What makes a nanobody bind a mycobacterial DUF1842 domain protein better?

The surface covered here is mostly β-strand: greasy side chains, exposed strand backbone and one prominent arginine, bordered by proline-containing loops. The target is a DUF1842 domain-containing protein from Mycobacterium, and the binder is a nanobody (VHH). Nothing was measured in the lab: the structures are computed, and each effect was called from how a structure prediction model rated the interface. Numbering is sequential along each chain, not an antibody scheme.

Target sequence: MAELDYAFLAEYAQITDGNLTVVNASFIHVKVPVPTVFQLAIAGRVRAPADAGEVRVDIQFNGPDENAPTVKFQMNLNTEGHPVYDNKVGILFAVRAGVFIATHGLYVATIDVDGKKARTLAFEALPL

Starting nanobody: DVQLVESGGGLVQAGGSLRLSCAASGFTFSDYDMYWGRQAPGKGREWVSGISDDGDFTAYASSVKGRFTISRDNAKNTLYLQMNNLKPEDTALYYCVKLALSYDSSTNNGDLYFYWGQGTQVTVSS

Predicted complex (target, then binder):
């Protein structure tokens, strides 16, 4: 059974040669003017049985205005080609994104793994 | 080649109305949520409104809610924005916007970016 090992928000993230590089990870407050587009990254690692095939990750962003458009996307992570440890593989992912910040308040990223809610990440957008 | 071409902008007096259109091509329009964004002179880009791929869900920035109506015609690959009771602060370049994920399955790196169209100018005079 695949599970989310960890996930976090960062200003930037990239996977190079099987390793994760991040800049300014784990922020929970950002000071921005409104309206703006705020650039961020979502990165993490899934642990799965080595023979699981693919693992589906769904990510959804929501802001404080429930009526605002929802940003959502999905990835299928392949378990093949990763080093095996403890009969499992660790699969990194990194997605860079612009997020509309129309109002100050709480912005939430929900991460589902294989259709099950795995994590909620959040940050507060604050006035400059 | 993704293309988003806006039209319907112009000069209008405060209290007036305009209807913007966005002709979309180069992708299966009915598969994507679509958005209107705008940029006033000297300001950052902001979203204005969004609509789900099937049209069932709509959303609006608080500054335009009740005055603007987003709609789409998937048979014509066209996105619309009806703007009523226009105010001078609505003056901006208006853009049709598509959210796109560029995902590399070999590395699991993704880029979620906005594709902004050509823009159509809306100018609201007092």
């Amino acid at each position: 059974m695949a599970e989310l090992d960890y996930a976090f928000l960062a200003e930037y993230a990239q996977i190079t040669d099987g390793n994760l590089t991040v800049v300014n990870a784990s922020f929970i407050h950002v000071k921005v003017p409104v309206p703006t587009v705020f650039q961020l990254a979502i990165a993490g690692r899934v642990r799965a049985p080595a023979d699981a095939g693919e693992v589906r990750v769904d990510i959804q962003f929501n802001g404080p205005d429930e009526n605002a458009p929802t940003v959502k996307f999905q990835m299928n992570l392949n378990t093949e080609g990763h080093p095996v440890y403890d009969n499992k593989v660790g699969i990194l992912f990194a997605v860079r994104a612009g997020v509309f910040i129309a109002t100050h308040g709480l912005y939430v990223a929900t991460i589902d793994v294989d259709g099950k809610k795995a994590r909620t990440l959040a940050f507060e957008a604050l006035p400059l | 080649d993704v293309q988003l071409v806006e039209s319907g902008g112009g000069l209008v007096q405060a209290g007036g109305s305009l209807r913007l259109s966005c002709a979309a091509s180069g992708f299966t329009f009915s598969d994507y949520d679509m958005y209107w964004g705008r940029q006033a002179p000297g300001k950052g880009r902001e979203w204005v409104s969004g609509i789900s791929d099937d049209g069932d869900f709509t959303a609006y920035a608080s500054s335009v809610k009740g005055r603007f109506t987003i709609s789409r015609d998937n048979a014509k690959n066209t996105l619309y924005l009806q703007m009523n009771n226009l105010k001078p602060e609505d003056t901006a370049l208006y853009y049709c916007v598509k959210l796109a994920l560029s995902y590399d399955s070999s590395t699991n790196n993704g880029d979620l970016y906005f594709y902004w169209g050509q823009g159509t100018q809306v100018t609201v005079s007092s």

In the starting model, CDR3 does most of the work. Binder L101 and L112 pack on target F73, Y103 covers target M75, and N108 sits on target L77 and F93. Binder N108, G110 and L112 also hydrogen-bond through their backbones to the target strand at A94 and R96, while D111 forms a salt bridge with target R96. Around the edge, binder Y35 (CDR1) rests on target P69, W47 (framework) touches target A68, P69 and F100, and F114 also reaches F100. This design is the first parent; each variant below is compared with the parent of the moment.

1. Y35E + T58L + T107Y + N108A. Predicted binding was far weaker, so the parent stayed. The model could not place this variant with confidence, leaving only the old contacts to reason from. Y35 in CDR1 had packed on target P69, and N108 in CDR3 on target L77 and F93, with a side-chain hydrogen bond to the backbone of L92. T58 and T107 had contributed little. One possible reason is that Y35E swaps an aromatic ring for a negative charge beside a proline.

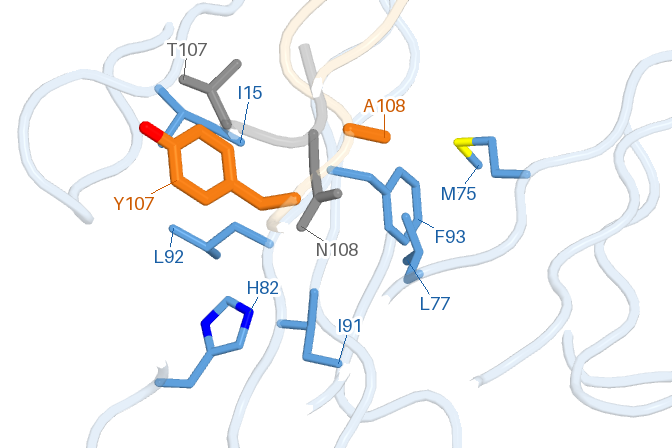
N108A and T107Y near target I15, L77, L92 and F93, with the old side chains gray, the new ones orange and the target's residues blue. Dashes in these pictures mark polar contacts in a single prediction; only those that persist from model to model count as bonds in the text.

2. Y35W + T107A + G110N + L112M. This variant ranked far worse, and the parent was kept. Its binding position was again uncertain. In the parent, G110 in CDR3 paired backbone to backbone with target A94 and R96, and its neighbor L112 packed on target F73 and A97. G110N may have hurt by adding a sizeable side chain where glycine has none, but the four substitutions cannot be separated.

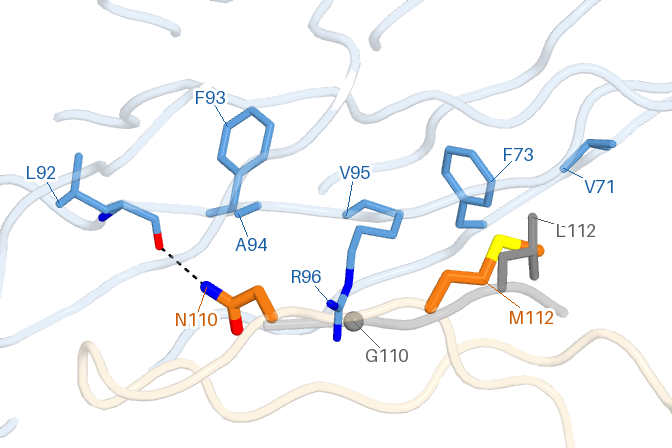
L112M and G110N beside target F73, A94, V95 and R96.

3. N108H + G110S + D111G + L112P. The variant is predicted to bind far worse; the parent did not change. All four positions lie in the stretch of CDR3 that runs along the target strand, and the model gave no trustworthy placement for any of them. D111 had held target R96 through a salt bridge. Glycine has no charge to offer that arginine, a likely part of the loss, though three other contact residues changed too.

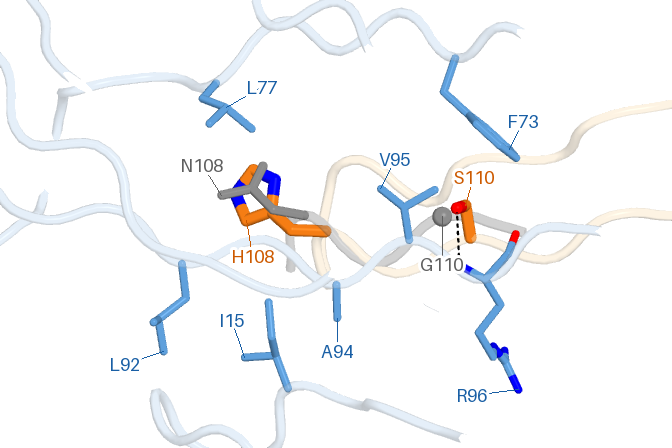
N108H and G110S with target F73, L77, A94 and R96 among the residues drawn.

4. G50F + Y103R + G110P + D111N. Predicted binding dropped by a large margin, and the parent carried on. G50, in CDR2, had only grazed target P69. Y103 in CDR3 had mattered more, packing on target M75 and hydrogen-bonding to the backbone of N76. No reliable pose came back. D111N keeps a similar size but loses the negative charge that paired with target R96, which probably did not help.

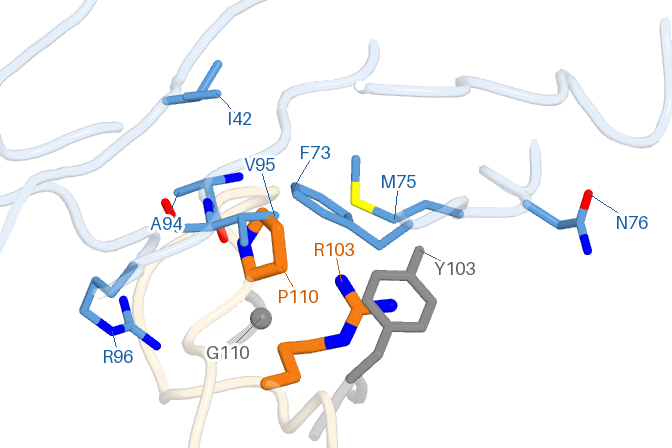
G110P and Y103R, with the variant laid onto the earlier design's pose, near target F73, M75, A94 and R96.

5. A59M + Y103V + L112T + F114H. This one ranked worse, so the parent held its place. Here the model did give a pose, but a different one. M59 in CDR2 gained packing on target P35, F100 and A102, and V103 stayed on M75 without the hydrogen bond to N76. T112 lost its steady contacts with target F73, A97 and R96, while H114 left F100 and only brushed Q39. Threonine is smaller and more polar than leucine, which may explain the lost packing at 112.

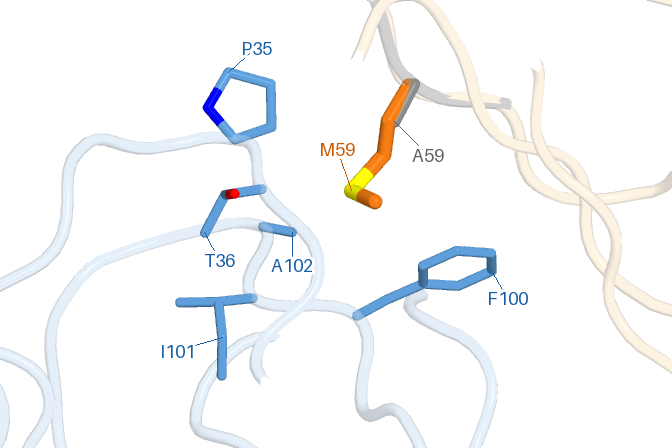
A59M near target P35, F100 and A102, with the old binder laid onto the new pose.

6. Y103H + N108F + N109H + F114N. Predicted binding was far weaker, and the parent remained in use. Three of these CDR3 residues had met the target's strands: Y103 at M75 and N76, N108 at L77, L92, F93 and A94, and N109 at I15, where its side chain bonded to the backbone. F114 had packed on target F100. The new arrangement could not be modelled reliably. N108F replaces a small polar side chain with a bulky greasy one, a plausible but unisolated problem.

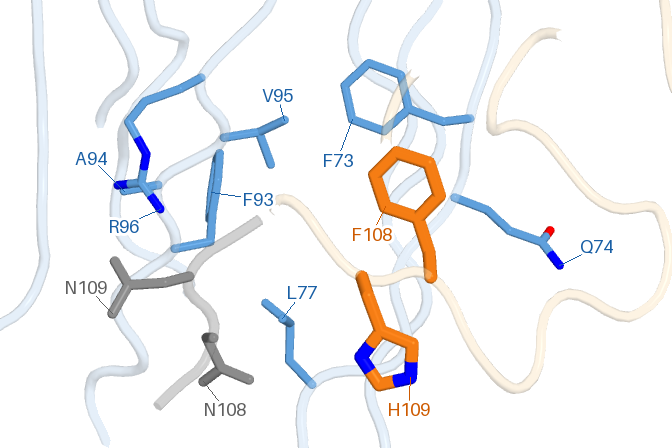
N108F and N109H, with the variant laid onto the earlier design's pose, near target L77, F93, A94 and R96.

7. Y35T + A59F + Y103W + F114V. The variant ranked worse, though not by the widest margin, and the parent was retained. Y35 and F114 had packed on target P69 and F100, Y103 on M75, while A59 had made only light contact with the loop at N67 to P69. None of the replacements was placed confidently. Tryptophan is larger than tyrosine, so crowding at 103 is one possible cause among several.

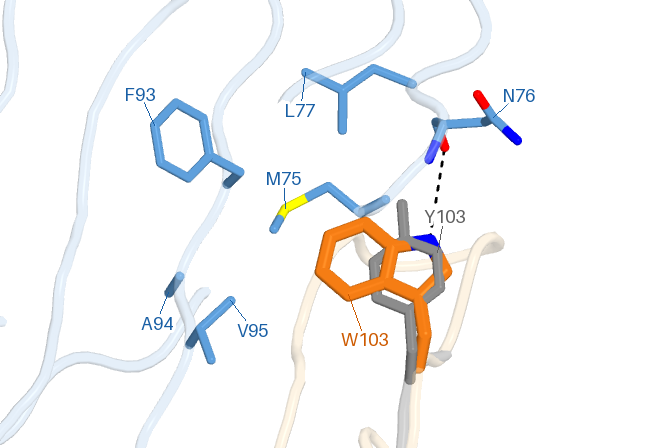
Y103W near target M75, N76, L77 and F93.

8. L101R + N108I. The pair is predicted to bind far worse, leaving the parent in place. L101 had packed on target F73. N108 had combined packing on target L77 and F93 with hydrogen bonds to the backbones of L92 and A94. The model settled on no dependable pose. Isoleucine cannot replace the polar side-chain bond of N108, which may have contributed, but this variant alone does not show which substitution did the damage.

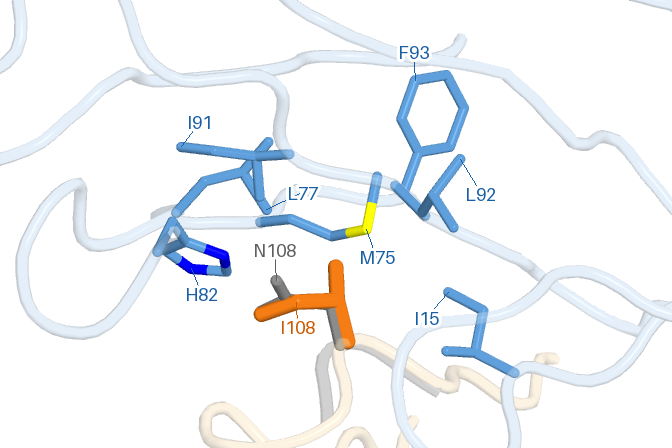
N108I near target I15, L77, L92 and F93.

9. Y103F + N108D + N109F + D111E. Ranking fell far below the parent, which was kept. Y103F removes only a hydroxyl, and D111E keeps the negative charge that faced target R96. The other two are harsher: N108D puts a charge among target L77, L92 and F93, and N109F puts a large ring where an asparagine had bonded to the backbone of I15. The charge at 108 is a reasonable suspect, but with no confident pose the contacts cannot settle it.

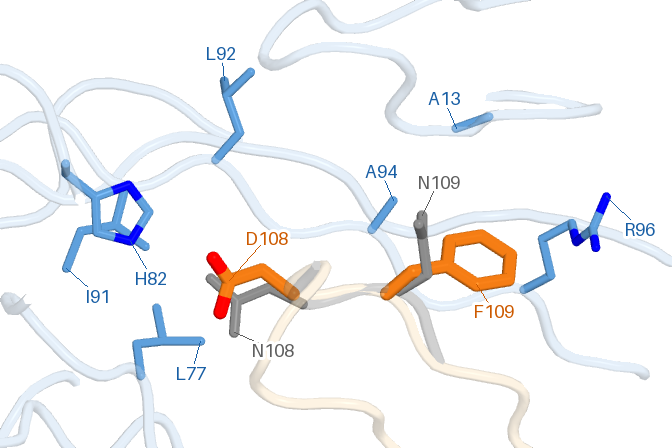
N108D and N109F near target L77, L92, A94 and R96.

10. L101R + G110S. Predicted binding was about the same, so the parent was not replaced. R101 still packed on target F73, probably because arginine's long chain has a greasy portion. S110 kept the backbone pairing with target A94 and R96, and its small side chain added contact with F73 and V95. Nearby L112 gained a backbone bond to target G98. These extra contacts brought no predicted gain.

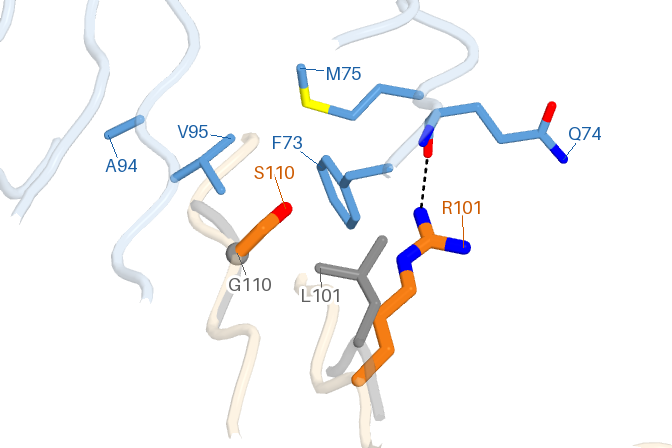
G110S and L101R near target F73, M75, A94 and V95.

11. L101I + Y103F + N109R. This variant ranked worse, and the parent went forward unchanged. The packing looked healthy: I101 stayed on target F73, and F103 spread over F73, M75, N76 and L77. However, R109 left target I15 for Q14, giving up the side-chain bond to I15's backbone. The pose shifted, with binder W47 losing P69 while F57 gained N67 and A68. A positive charge at 109 may be unwelcome with target R96 in the same region.

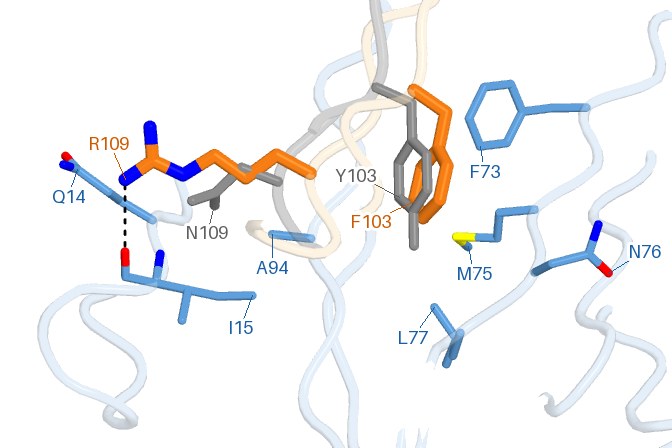
Y103F and N109R near target Q14, I15, M75 and L77.

12. G110D + L112F. Predicted binding was far weaker, and the parent stood. G110 had paired through its backbone with target A94 and R96, and L112 had packed on F73 and A97 while bonding to R96's backbone. The new pose was too uncertain to read. Aspartate adds both bulk and charge at a position that had no side chain, a possible reason, although L112F changed at the same time.

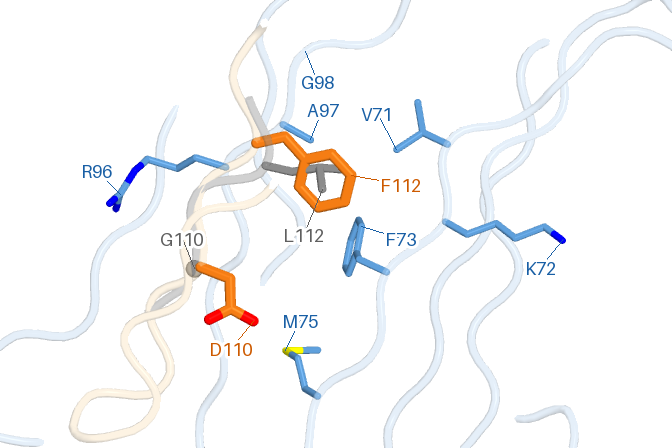
L112F and G110D near target F73, R96, A97 and G98.

13. L101N + Y103N + T107N + N109L. The variant is predicted to bind far worse, so the parent was kept. L101 and Y103 had covered target F73 and M75, N109 had bonded to the backbone of I15, and T107 had barely met I15. No credible placement emerged. Y103N gives up an aromatic ring over a methionine, which likely cost packing, though its share of the loss is unknown.

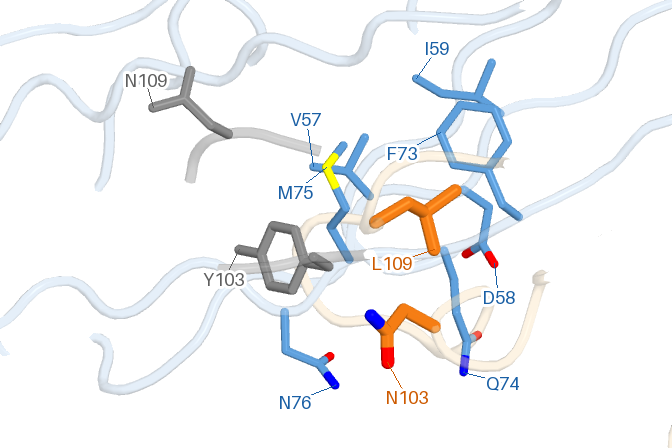
N109L and Y103N, with the variant laid onto the earlier design's pose, near target F73, M75 and N76.

14. Y103F + N109E. Predicted binding was stronger, and this variant became the new parent. F103 kept target M75 and added L77, while losing the tyrosine's bond to N76's backbone. E109 kept I15, including the bond to its backbone, added Q14 and formed a salt bridge with target R96. N108 lost its bond to L92's backbone. The opposite charges of E109 and R96 offer a simple explanation, but the two substitutions were not tested apart.

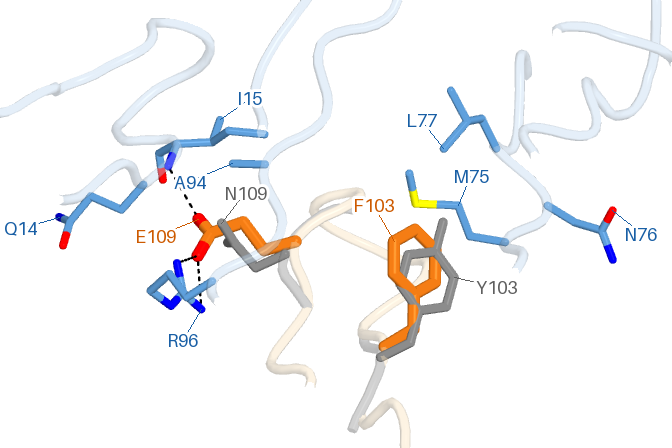
N109E and Y103F near target Q14, I15, M75 and R96.

15. A59L + G110D. Against the new parent, this variant ranked far worse and was dropped. A59 in CDR2 now packed on target P69, and G110 still paired with the backbones of A94 and R96. Neither replacement was modelled with confidence. Leucine is bulkier than alanine and may crowd the loop, while G110D had also appeared in an earlier losing pair. The blame cannot be divided.

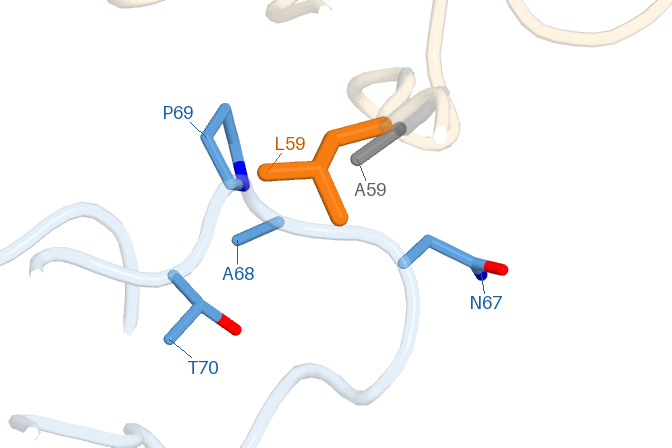
A59L, with the variant laid onto the earlier design's pose, near target N67, A68, P69 and T70.

16. F57K + E109N + L112F + F114E. Predicted binding was far stronger, and this variant became the parent. K57 in CDR2 gained packing on target N67, A68 and P69, where F57 had no steady contact. F112 exchanged F73 for V37, Q39, A97 and G98, keeping its backbone bond to R96. N109 returned to its original I15 contacts, giving up the salt bridge, and E114 only skimmed V37 and Q39. The pose shifted, moving binder Y35 from P69 and T70 to F100, and W47 onto P35 and T36. The larger aromatic surface of F112 probably helped, but no single substitution can claim the gain.

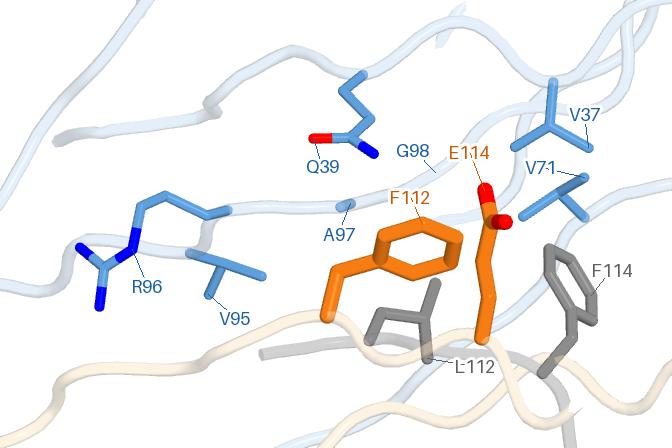
L112F and F114E near target V37, Q39, R96, A97 and G98.

17. A59V + G110F. Predicted binding was far weaker, and the parent was retained. Contacts alone do not explain the size of the drop. V59 packed on target P69, F100 and A102, and F110 touched M75 and V95 while keeping the backbone pairing with A94 and R96. One warning sign was F103, which lost target L77 and V95. The bulky ring at 110 may have disturbed its neighbor, but that is an inference.

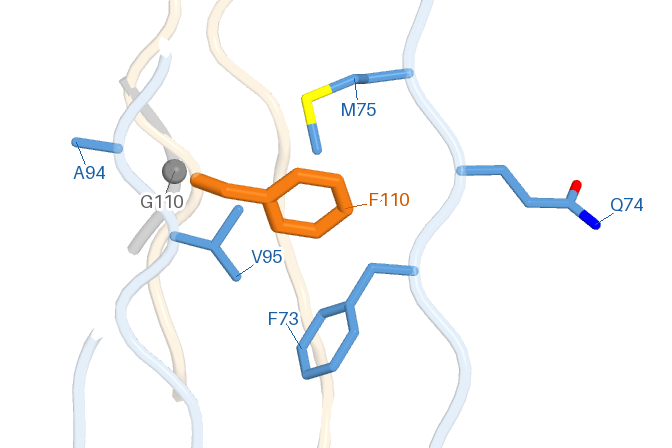
G110F near target F73, M75, A94 and V95.

18. D33N + L101I + D111E. The variant is predicted to bind better, and it replaced the parent. N33 in CDR1 formed a side-chain hydrogen bond to the backbone of target T70, which D33 had barely touched. I101 kept F73 and V95 and added A97. E111 preserved the salt bridge with R96, as expected when one acid replaces another. F112 lost its backbone bond to R96. The new bond at N33 is a plausible contributor, not a proven one.

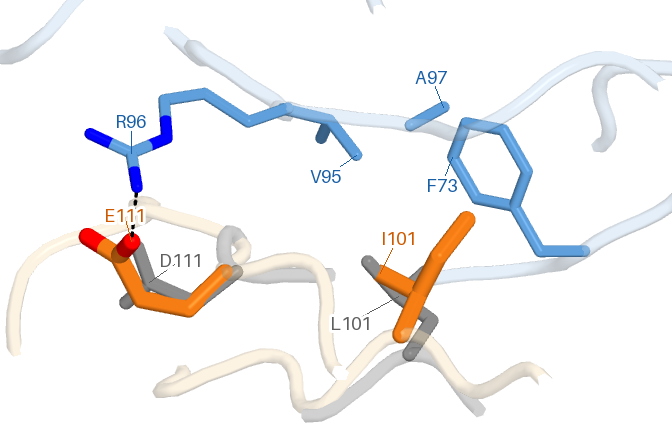
L101I and D111E near target F73, V95, R96 and A97.

The best-ranked design was this last variant, predicted to bind far better than the starting nanobody. Relative to the start it carries D33N + F57K + L101I + Y103F + D111E + L112F + F114E.

Final nanobody: DVQLVESGGGLVQAGGSLRLSCAASGFTFSDYNMYWGRQAPGKGREWVSGISDDGDKTAYASSVKGRFTISRDNAKNTLYLQMNNLKPEDTALYYCVKLAISFDSSTNNGEFYEYWGQGTQVTVSS

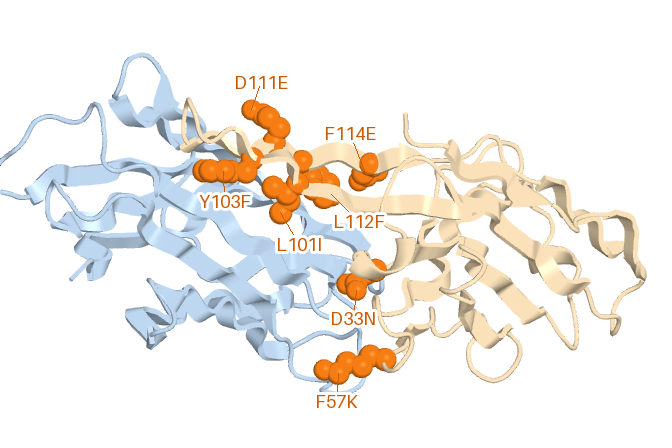
The whole final complex, with the target in pale blue, the binder in pale orange and the side chains that differ from the start as orange spheres.

What this target wants from a binder, as far as the predictions go, is a CDR3 that lies along its strands, with greasy side chains on the greasy patches and an acid for R96. At 103, phenylalanine is favored over target M75, L77 and V95; it appeared in losing sets too, but every other replacement there lost. At 101, isoleucine or leucine suits F73, and arginine was tolerated once. At 112, phenylalanine covers V37, Q39, A97 and G98 in the final model, although it failed alongside G110D.

The polar positions need more care. Keep N108: all five replacements lost, always in company. Since L101R was tolerated with G110S, N108I is the likelier culprit in the pair they shared. At 109, asparagine and glutamate both appeared in improved designs, while histidine, phenylalanine, arginine and leucine did not. At 111, keep an acid, because both neutral replacements sat in losing sets. At 110, stay with glycine or perhaps serine; asparagine, proline, aspartate and phenylalanine all came with large predicted losses.

At the rim, the predictions favor asparagine at 33 for T70's backbone, lysine at 57 along N67 to P69, and an aromatic Y35 on F100. Keep alanine at 59, since every larger side chain tried there lost, even when it gained contacts. Position 114 accepted glutamate within a much improved set, so its original packing on F100 seems dispensable. Most substitutions came in groups, so these are leanings to test one at a time, not settled rules.